User: A methionine, with its flexible, sulfur-bearing side chain, sits in a largely helical site on my target, a putative endonuclease containing a URI domain.

The target sequence is: MKFTILSSMHYLYIIYSEKLNRYYIGETPDLRIRLDQHNQHYFKKSFTKAANDWKFSLTYQCDNKTQALFLEKFIKRMKSKVFIEKIIGNPHILSEILKKM

The starting minibinder, 86 residues long, is: MSEGARTLAPYLEEVVRDGSPERVEAVKRITRELMRQGPTLSEAIDALFYVIKKHGLPGEAAPRLFDIVIDAYYEEKAARDAEANQ

Structure prediction before any mutation:
């Protein structure tokens, strides 16, 4: 029997704070819970605790956690706000990056 | 690697060897001209990953190469879209 695959789905996300004028990149199986966690400062060692106005700029559905982690690490390694903004405007770049895994 | 990727990769390697502003600008110009001629976004990303893997690129070099390719692709796409609106 084919069991639901929703439990294995993962998302790459990019959030933005107008207060900080900064992006944060992460991955999660549950977008709503994760956004709430950032805005409620659940992550004590993250700079995201400095704001409570985080909003999604991009959410991207991956087939599994491995894909979401790959994208997250790739984008974080670039350390470029310009690159992040290009991805937000052109999410198809992410699908092309995944083809190279 | 595809022919489009093979055509583009050597120019990206020039930036790896010499990352001066003059070299980067020259490679950006050439990349735009090549994208006009046919390399798809997928082929450009192939070239990028080839160069990154070949040279074990850390940090700053990889974002510069990525910016060159992505800037060239979307600048050329914008030019084509503008022509279509005439």
């Amino acid at each position: 029997m084919k069991f639901t695959i929703l439990s294995s789905m993962h998302y790459l996300y990019i959030i933005y704070s107008e207060k900080l004028n900064r992006y944060y990149i992460g991955e999660t199986p549950d977008l709503r819970i994760r956004l709430d966690q950032h805005n409620q400062h659940y992550f004590k060692k993250s700079f995201t605790k400095a704001a409570n106005d985080w909003k999604f700029s991009l959410t991207y559905q991956c087939d599994n956690k491995t894909q979401a982690l790959f994208l997250e690490k790739f984008i974080k390694r670039m350390k470029s706000k310009v690159f992040i903004e290009k991805i937000i405007g052109n999410p198809h770049i992410l699908s092309e990056i995944l083809k190279k895994m | 690697m595809s022919e489009g990727a093979r055509t583009l990769a050597p120019y990206l390697e020039e930036v790896v060897r010499d990352g001066s502003p003059e070299r980067v600008e020259a490679v950006k110009r050439i990349t735009r001209e090549l994208m006009r001629q046919g390399p798809t976004l997928s082929e450009a990303i192939d070239a990028l990953f080839y160069v990154i893997k070949k040279h074990g690129l850390p940090g700053e070099a990889a974002p510069r190469l990525f910016d060159i390719v992505i800037d060239a692709y979307y600048e050329e796409k914008a030019a084509r879209d503008a022509e279509a609106n005439q």

How should I read the comparisons between its variants?

Expert: The structures are computed, and every effect on binding is a prediction drawn from them, with nothing measured. Each design is made from, and compared with, the best one so far, called the template. Edits always refer to the binder.

User: What does P63A do in helix 4?

Expert: The modelled interaction gets much stronger, and this design becomes the template. The starting binder has no reliable placement on the target, whereas this one settles with Ala63 against the target's Met78. Proline lacks the amide hydrogen used in helical hydrogen bonds, so alanine may give a more regular helix while staying small enough to fit.

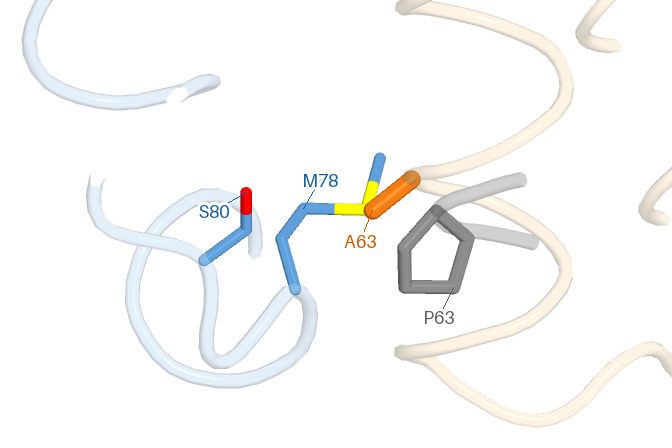
P63A near the target's Met78 and Ser80, with the old side chain in gray, the new one in orange and target residues in blue. Dashes in these pictures mark polar contacts in a single prediction; the description keeps to bonds found in a majority of the models.

User: And D46P, in helix 3?

Expert: It is inferior by the score, so Asp46 stays. The aspartate forms a salt bridge with the target's Lys100, which proline only grazes. The binder also loses Ser42's hydrogen bond to target Glu96, Ile45's packing on target Lys100 and Asp67's salt bridge with target Lys86, suggesting a disturbance that reaches both contacting helices.

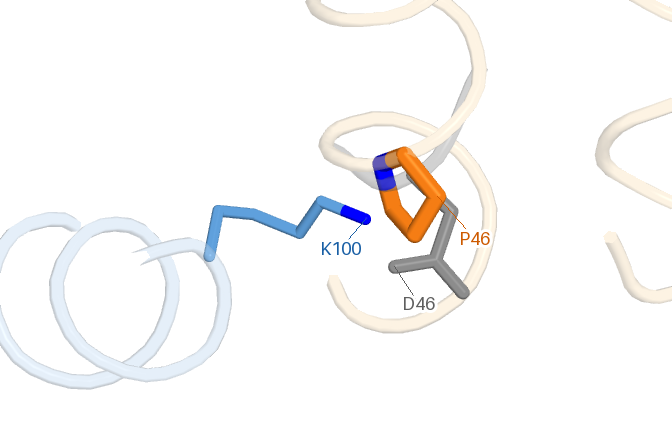
D46P beside the target's Lys100.

User: How does L41N fare in the same helix?

Expert: It is predicted to be very damaging and is dropped. Leu41 rests against the target's Glu96, and with asparagine the model no longer places the binder with confidence. Even glutamate has a nonpolar stretch below its charged tip, which probably suits leucine better than a polar amide.

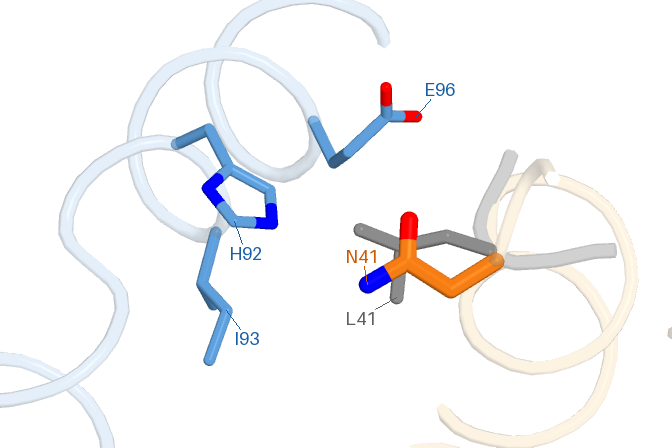
L41N with the target's His92, Ile93 and Glu96.

User: What about I70L, in helix 4?

Expert: This design is superior by the score, and Leu70 joins the template. Both isomers lie against the target's Lys86, so the contacts leave the gain unexplained. Leucine branches farther from the backbone and generally suits helices better, which may contribute.

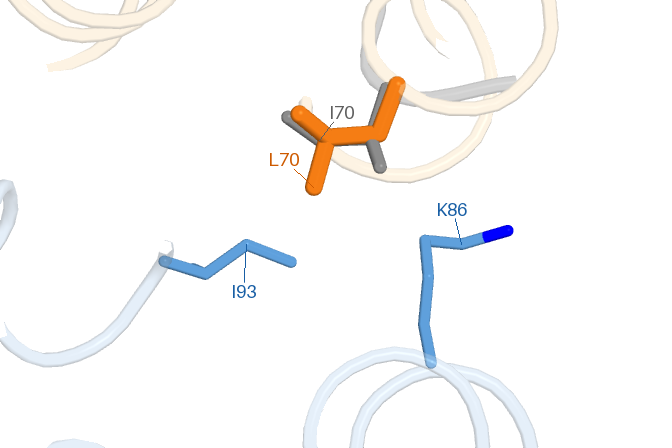
I70L near the target's Lys86 and Ile93.

User: What comes of A84S?

Expert: The modelled interaction is essentially unchanged, and the template keeps Ala84. At this far end of helix 4, neither alanine nor serine makes lasting contact with the target.

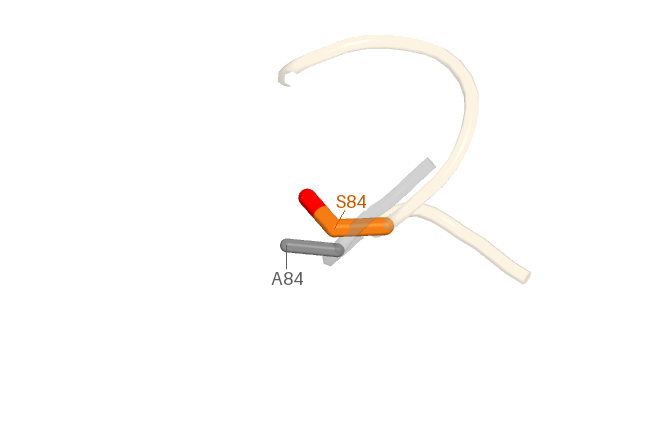
A84S, with no target residue close enough to draw.

User: What happens with A63F?

Expert: The modelled interaction gets far weaker, so alanine remains. Ala63 fits against the target's Met78, while the phenylalanine design has no dependable docking arrangement. The likely reason is that the helix lies too close to the target here to admit an aromatic ring.

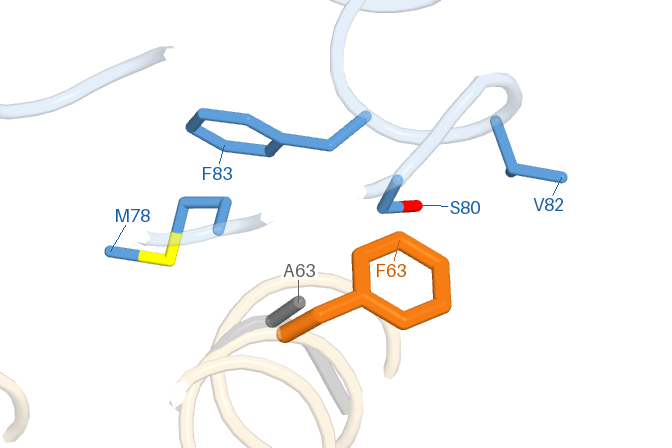
A63F among the target's Met78, Ser80, Val82 and Phe83.

User: How about D46I?

Expert: It is far inferior by the score and is set aside. Isoleucine cannot replace the salt bridge to the target's Lys100, and the binder's placement becomes uncertain. Both isoleucine and proline remove the charge, which suggests that it matters, though the contacts do not explain why isoleucine costs more.

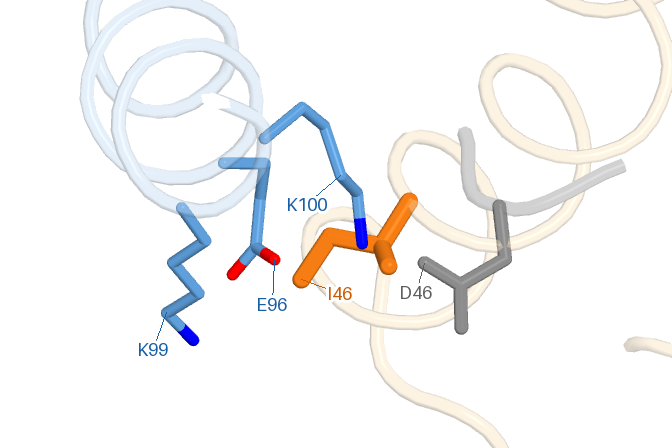
D46I laid onto the earlier design's pose, with the target's Glu96, Lys99 and Lys100.

User: What does G59K do, early in helix 4?

Expert: The edit is predicted to be severely damaging, and Gly59 stays. Glycine just brushes the target's Arg77 and Met78, and with lysine no convincing complex emerges. A long, positive side chain may be repelled by the arginine.

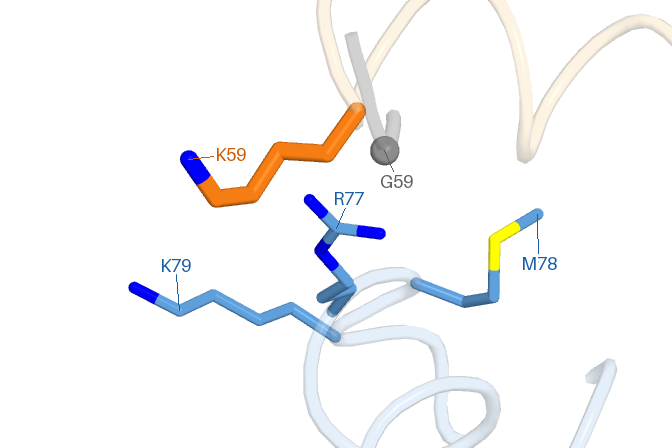
G59K near the target's Arg77, Met78 and Lys79.

User: And D67N, farther along that helix?

Expert: The modelled interaction gets stronger, so Asn67 is carried forward. Aspartate makes a salt bridge with the target's Lys86. Asparagine instead hydrogen-bonds to the target's Ser80 and nestles against its Val82, Phe83 and Lys86, while the binder's Leu70 gains contact with that same phenylalanine. A neutral amide is easier to bury than a charge, which may be worth more than the salt bridge in this partly nonpolar patch.

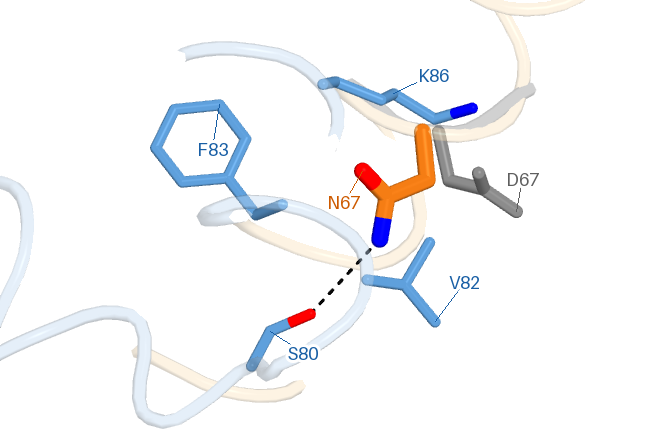
D67N with the target's Ser80, Val82, Phe83 and Lys86.

User: What is the effect of F49A, in helix 3?

Expert: It is predicted to be damaging, and the template retains Phe49. The ring reaches the target's Phe74, Ile97 and Lys100, whereas alanine keeps no consistent contact. Trimming it to a methyl group presumably leaves that nonpolar surface poorly covered.

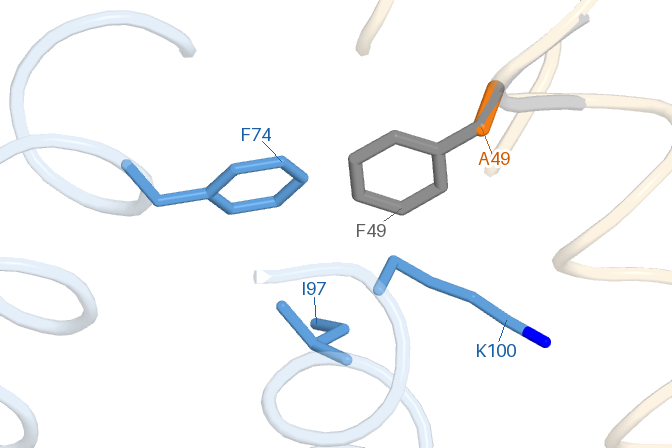
F49A facing the target's Phe74, Ile97 and Lys100.

User: How does L70P compare?

Expert: By the score it is far inferior, so it is discarded. In the template, Leu70 lies against the target's Phe83, Lys86 and Ile93, but the proline design finds no reliable position. Proline probably distorts helix 4 as well as removing leucine's packing.

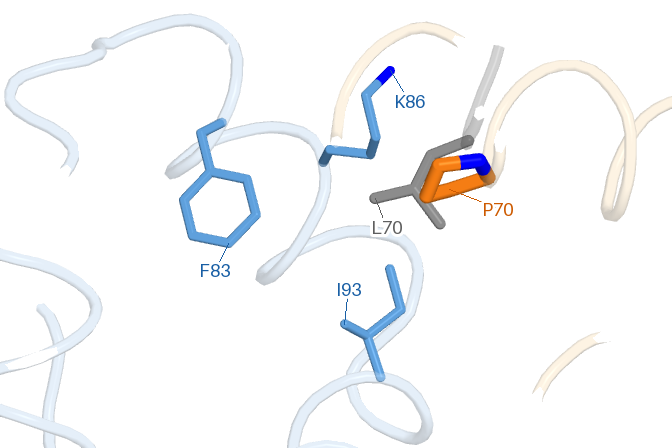
L70P with the target's Phe83, Lys86 and Ile93.

User: What about A63L?

Expert: The modelled interaction becomes much weaker, and Ala63 is kept. Its contact with the target's Met78 gives way to an uncertain complex. Leucine is nonpolar and forms helices readily, so this outcome, together with phenylalanine's, points to a limit on size.

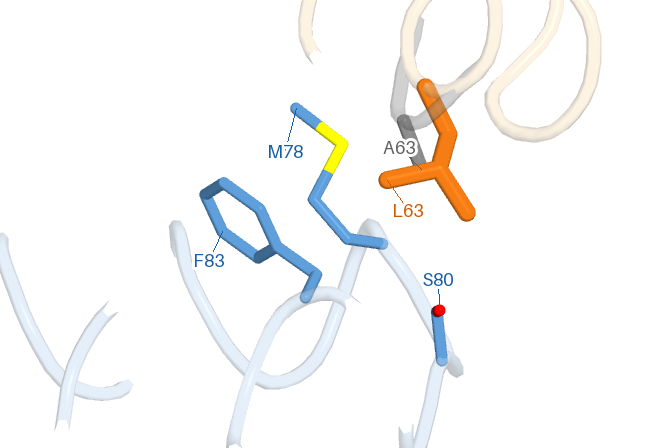
A63L near the target's Met78, Ser80 and Phe83.

User: What do R36K+Y74F do together?

Expert: The pair is predicted to be tolerated, with no clear gain, and neither edit is adopted. Position 36, in helix 2, has no persistent target contact as arginine or lysine. In helix 4, the binder's Tyr74 leans on the target's Asn90 and Ile93, and phenylalanine keeps both while adding target His92. The hydroxyl thus seems dispensable, although Y74F is not seen alone.

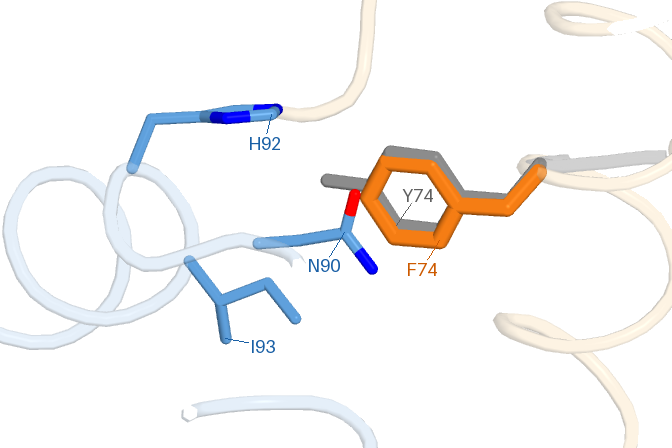
Y74F with the target's Asn90, His92 and Ile93.

User: And G59L+A63I?

Expert: This design is greatly inferior by the score, leaving the template as it is. Gly59 skims the target's Arg77 and Met78, and Ala63 sits against that methionine. With both enlarged, the binder cannot be placed reliably. Crowding would fit the other results at position 63, but neither edit can be blamed individually.

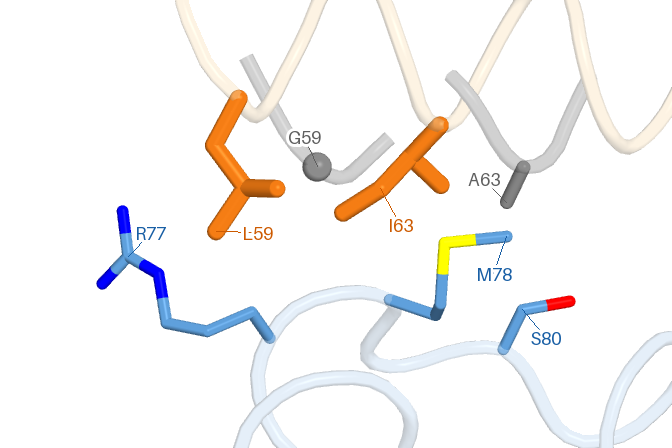
G59L+A63I beside the target's Arg77, Met78 and Ser80.

User: What happens with L70Y?

Expert: The modelled interaction gets far weaker, so Leu70 stays. Leucine covers the target's Phe83, Lys86 and Ile93. Tyrosine lies against target Lys86 and Asn90 instead, hydrogen-bonding to the lysine's backbone and to the asparagine. Meanwhile the binder's Phe66 trades target Phe74 and Met78 for Ile93, and its Asn67 loses the hydrogen bond to target Ser80. The larger ring seems to shift helix 4, at a cost the new bonds do not repay.

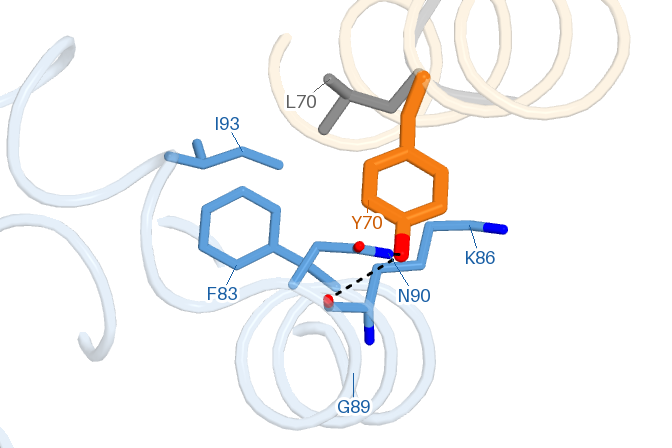
L70Y among the target's Phe83, Lys86, Gly89, Asn90 and Ile93.

User: How does I45Y+Y74P fare?

Expert: The combination is predicted to be highly damaging and is not kept. Ile45, in helix 3, normally meets the target's Glu96 and Lys100, and the binder's Tyr74 meets target Asn90 and Ile93. The edited binder has no trustworthy bound arrangement. Tyrosine may be too bulky at 45, proline may disrupt helix 4, or both may apply.

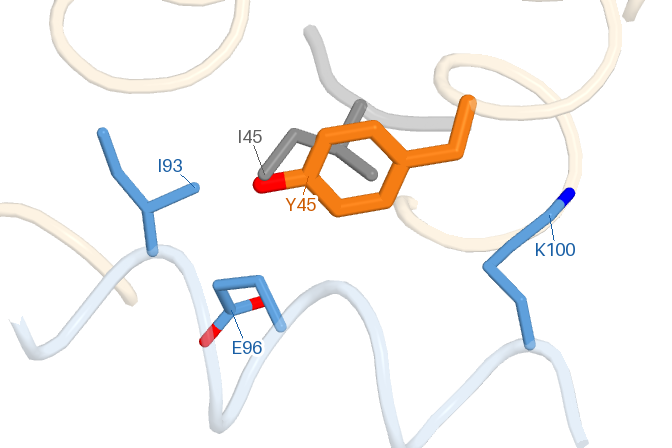
I45Y near the target's Ile93, Glu96 and Lys100.

User: What about G59W?

Expert: It is inferior by the score, and glycine is retained. Where Gly59 only grazes the target's Arg77 and Met78, tryptophan presses against both and reaches target Phe74. The binder's Leu41 also gains contact with target His92, but its Ala62 comes away from target Met78. Making room for the ring may spoil the close fit of helix 4, despite the added contacts.

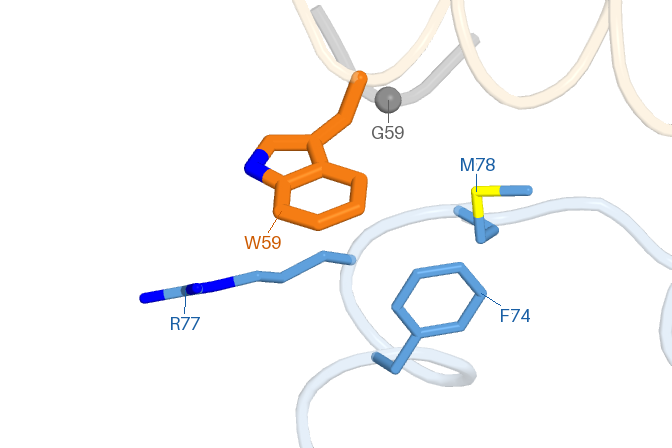
G59W with the target's Phe74, Arg77 and Met78.

User: And L41V?

Expert: The edit is predicted to be tolerated but brings no advantage, so Leu41 remains. Leucine rests on the target's Glu96, while the shorter valine only brushes that residue and target His92, and the binder's Ile45 loses its packing on target Lys100. Set beside the asparagine result, this suggests that nonpolar character matters more here than exact reach.

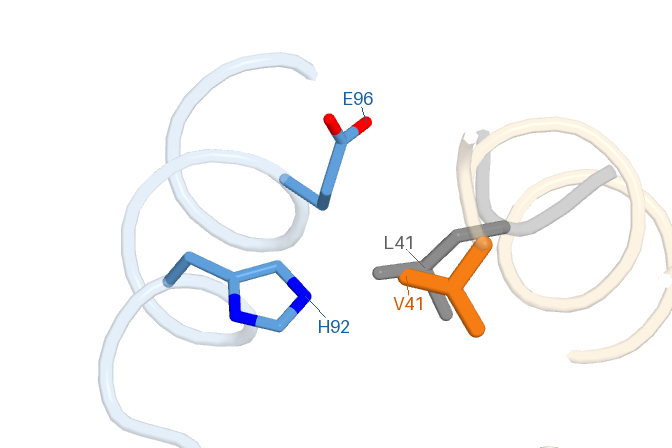
L41V beside the target's His92 and Glu96.

User: What do T31V+P39F do?

Expert: Together they are predicted to be advantageous, and both enter the template. Neither position 31, in helix 2, nor position 39, in the following loop, has lasting target contact before or after, so the contacts do not explain the gain. An effect on the binder's own fold is possible, and neither edit can be credited alone.

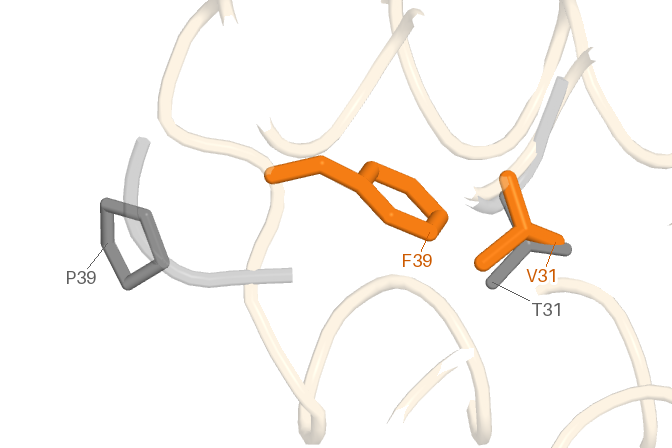
T31V+P39F, with no target residue close enough to draw.

User: Which design is best overall?

Expert: That last one, carrying T31V+P39F+P63A+D67N+I70L. It is far superior to the start by the score, and its interface is predicted with confidence.

Its sequence is: MSEGARTLAPYLEEVVRDGSPERVEAVKRIVRELMRQGFTLSEAIDALFYVIKKHGLPGEAAARLFNIVLDAYYEEKAARDAEANQ

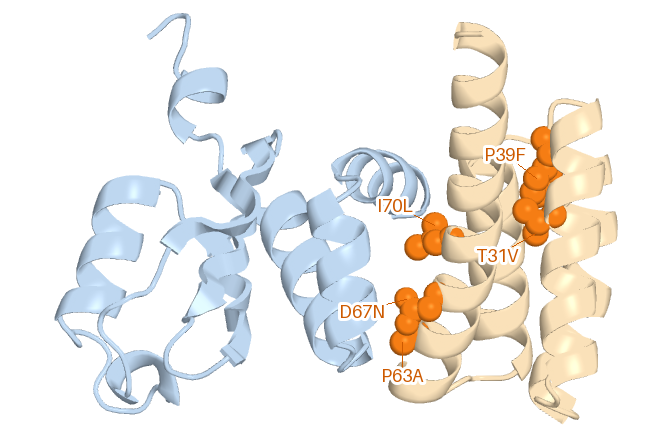
The whole final complex, with the target in pale blue, the binder in pale orange and the side chains that differ from the start as orange spheres.

User: So what does this target want from a binder?

Expert: The predictions favor an interface carried by helices 3 and 4. On helix 3, they favor an aliphatic side chain at 41 near target Glu96, an acidic one at 46 paired with target Lys100, and a ring at 49 over target Phe74 and Ile97. Ser42 adds hydrogen bonds and Ile45 adds packing to the same glutamate and lysine.

On helix 4, they favor glycine at 59 and alanine at 63 beside target Met78, a neutral amide at 67 reaching target Ser80, and leucine at 70 against target Phe83, Lys86 and Ile93. Either tyrosine or phenylalanine appears to serve at 74. The binder's Ala62 and Phe66 also cover the methionine, and its Asp71 forms a salt bridge with target Lys86, though no edit tests these positions.

The predictions argue against proline in the contacting helices, bulk at 59 or 63, a positive charge at 59, a polar amide at 41 and tyrosine at 70. Extra contacts seem to help only when the close fit around the target's Met78 survives.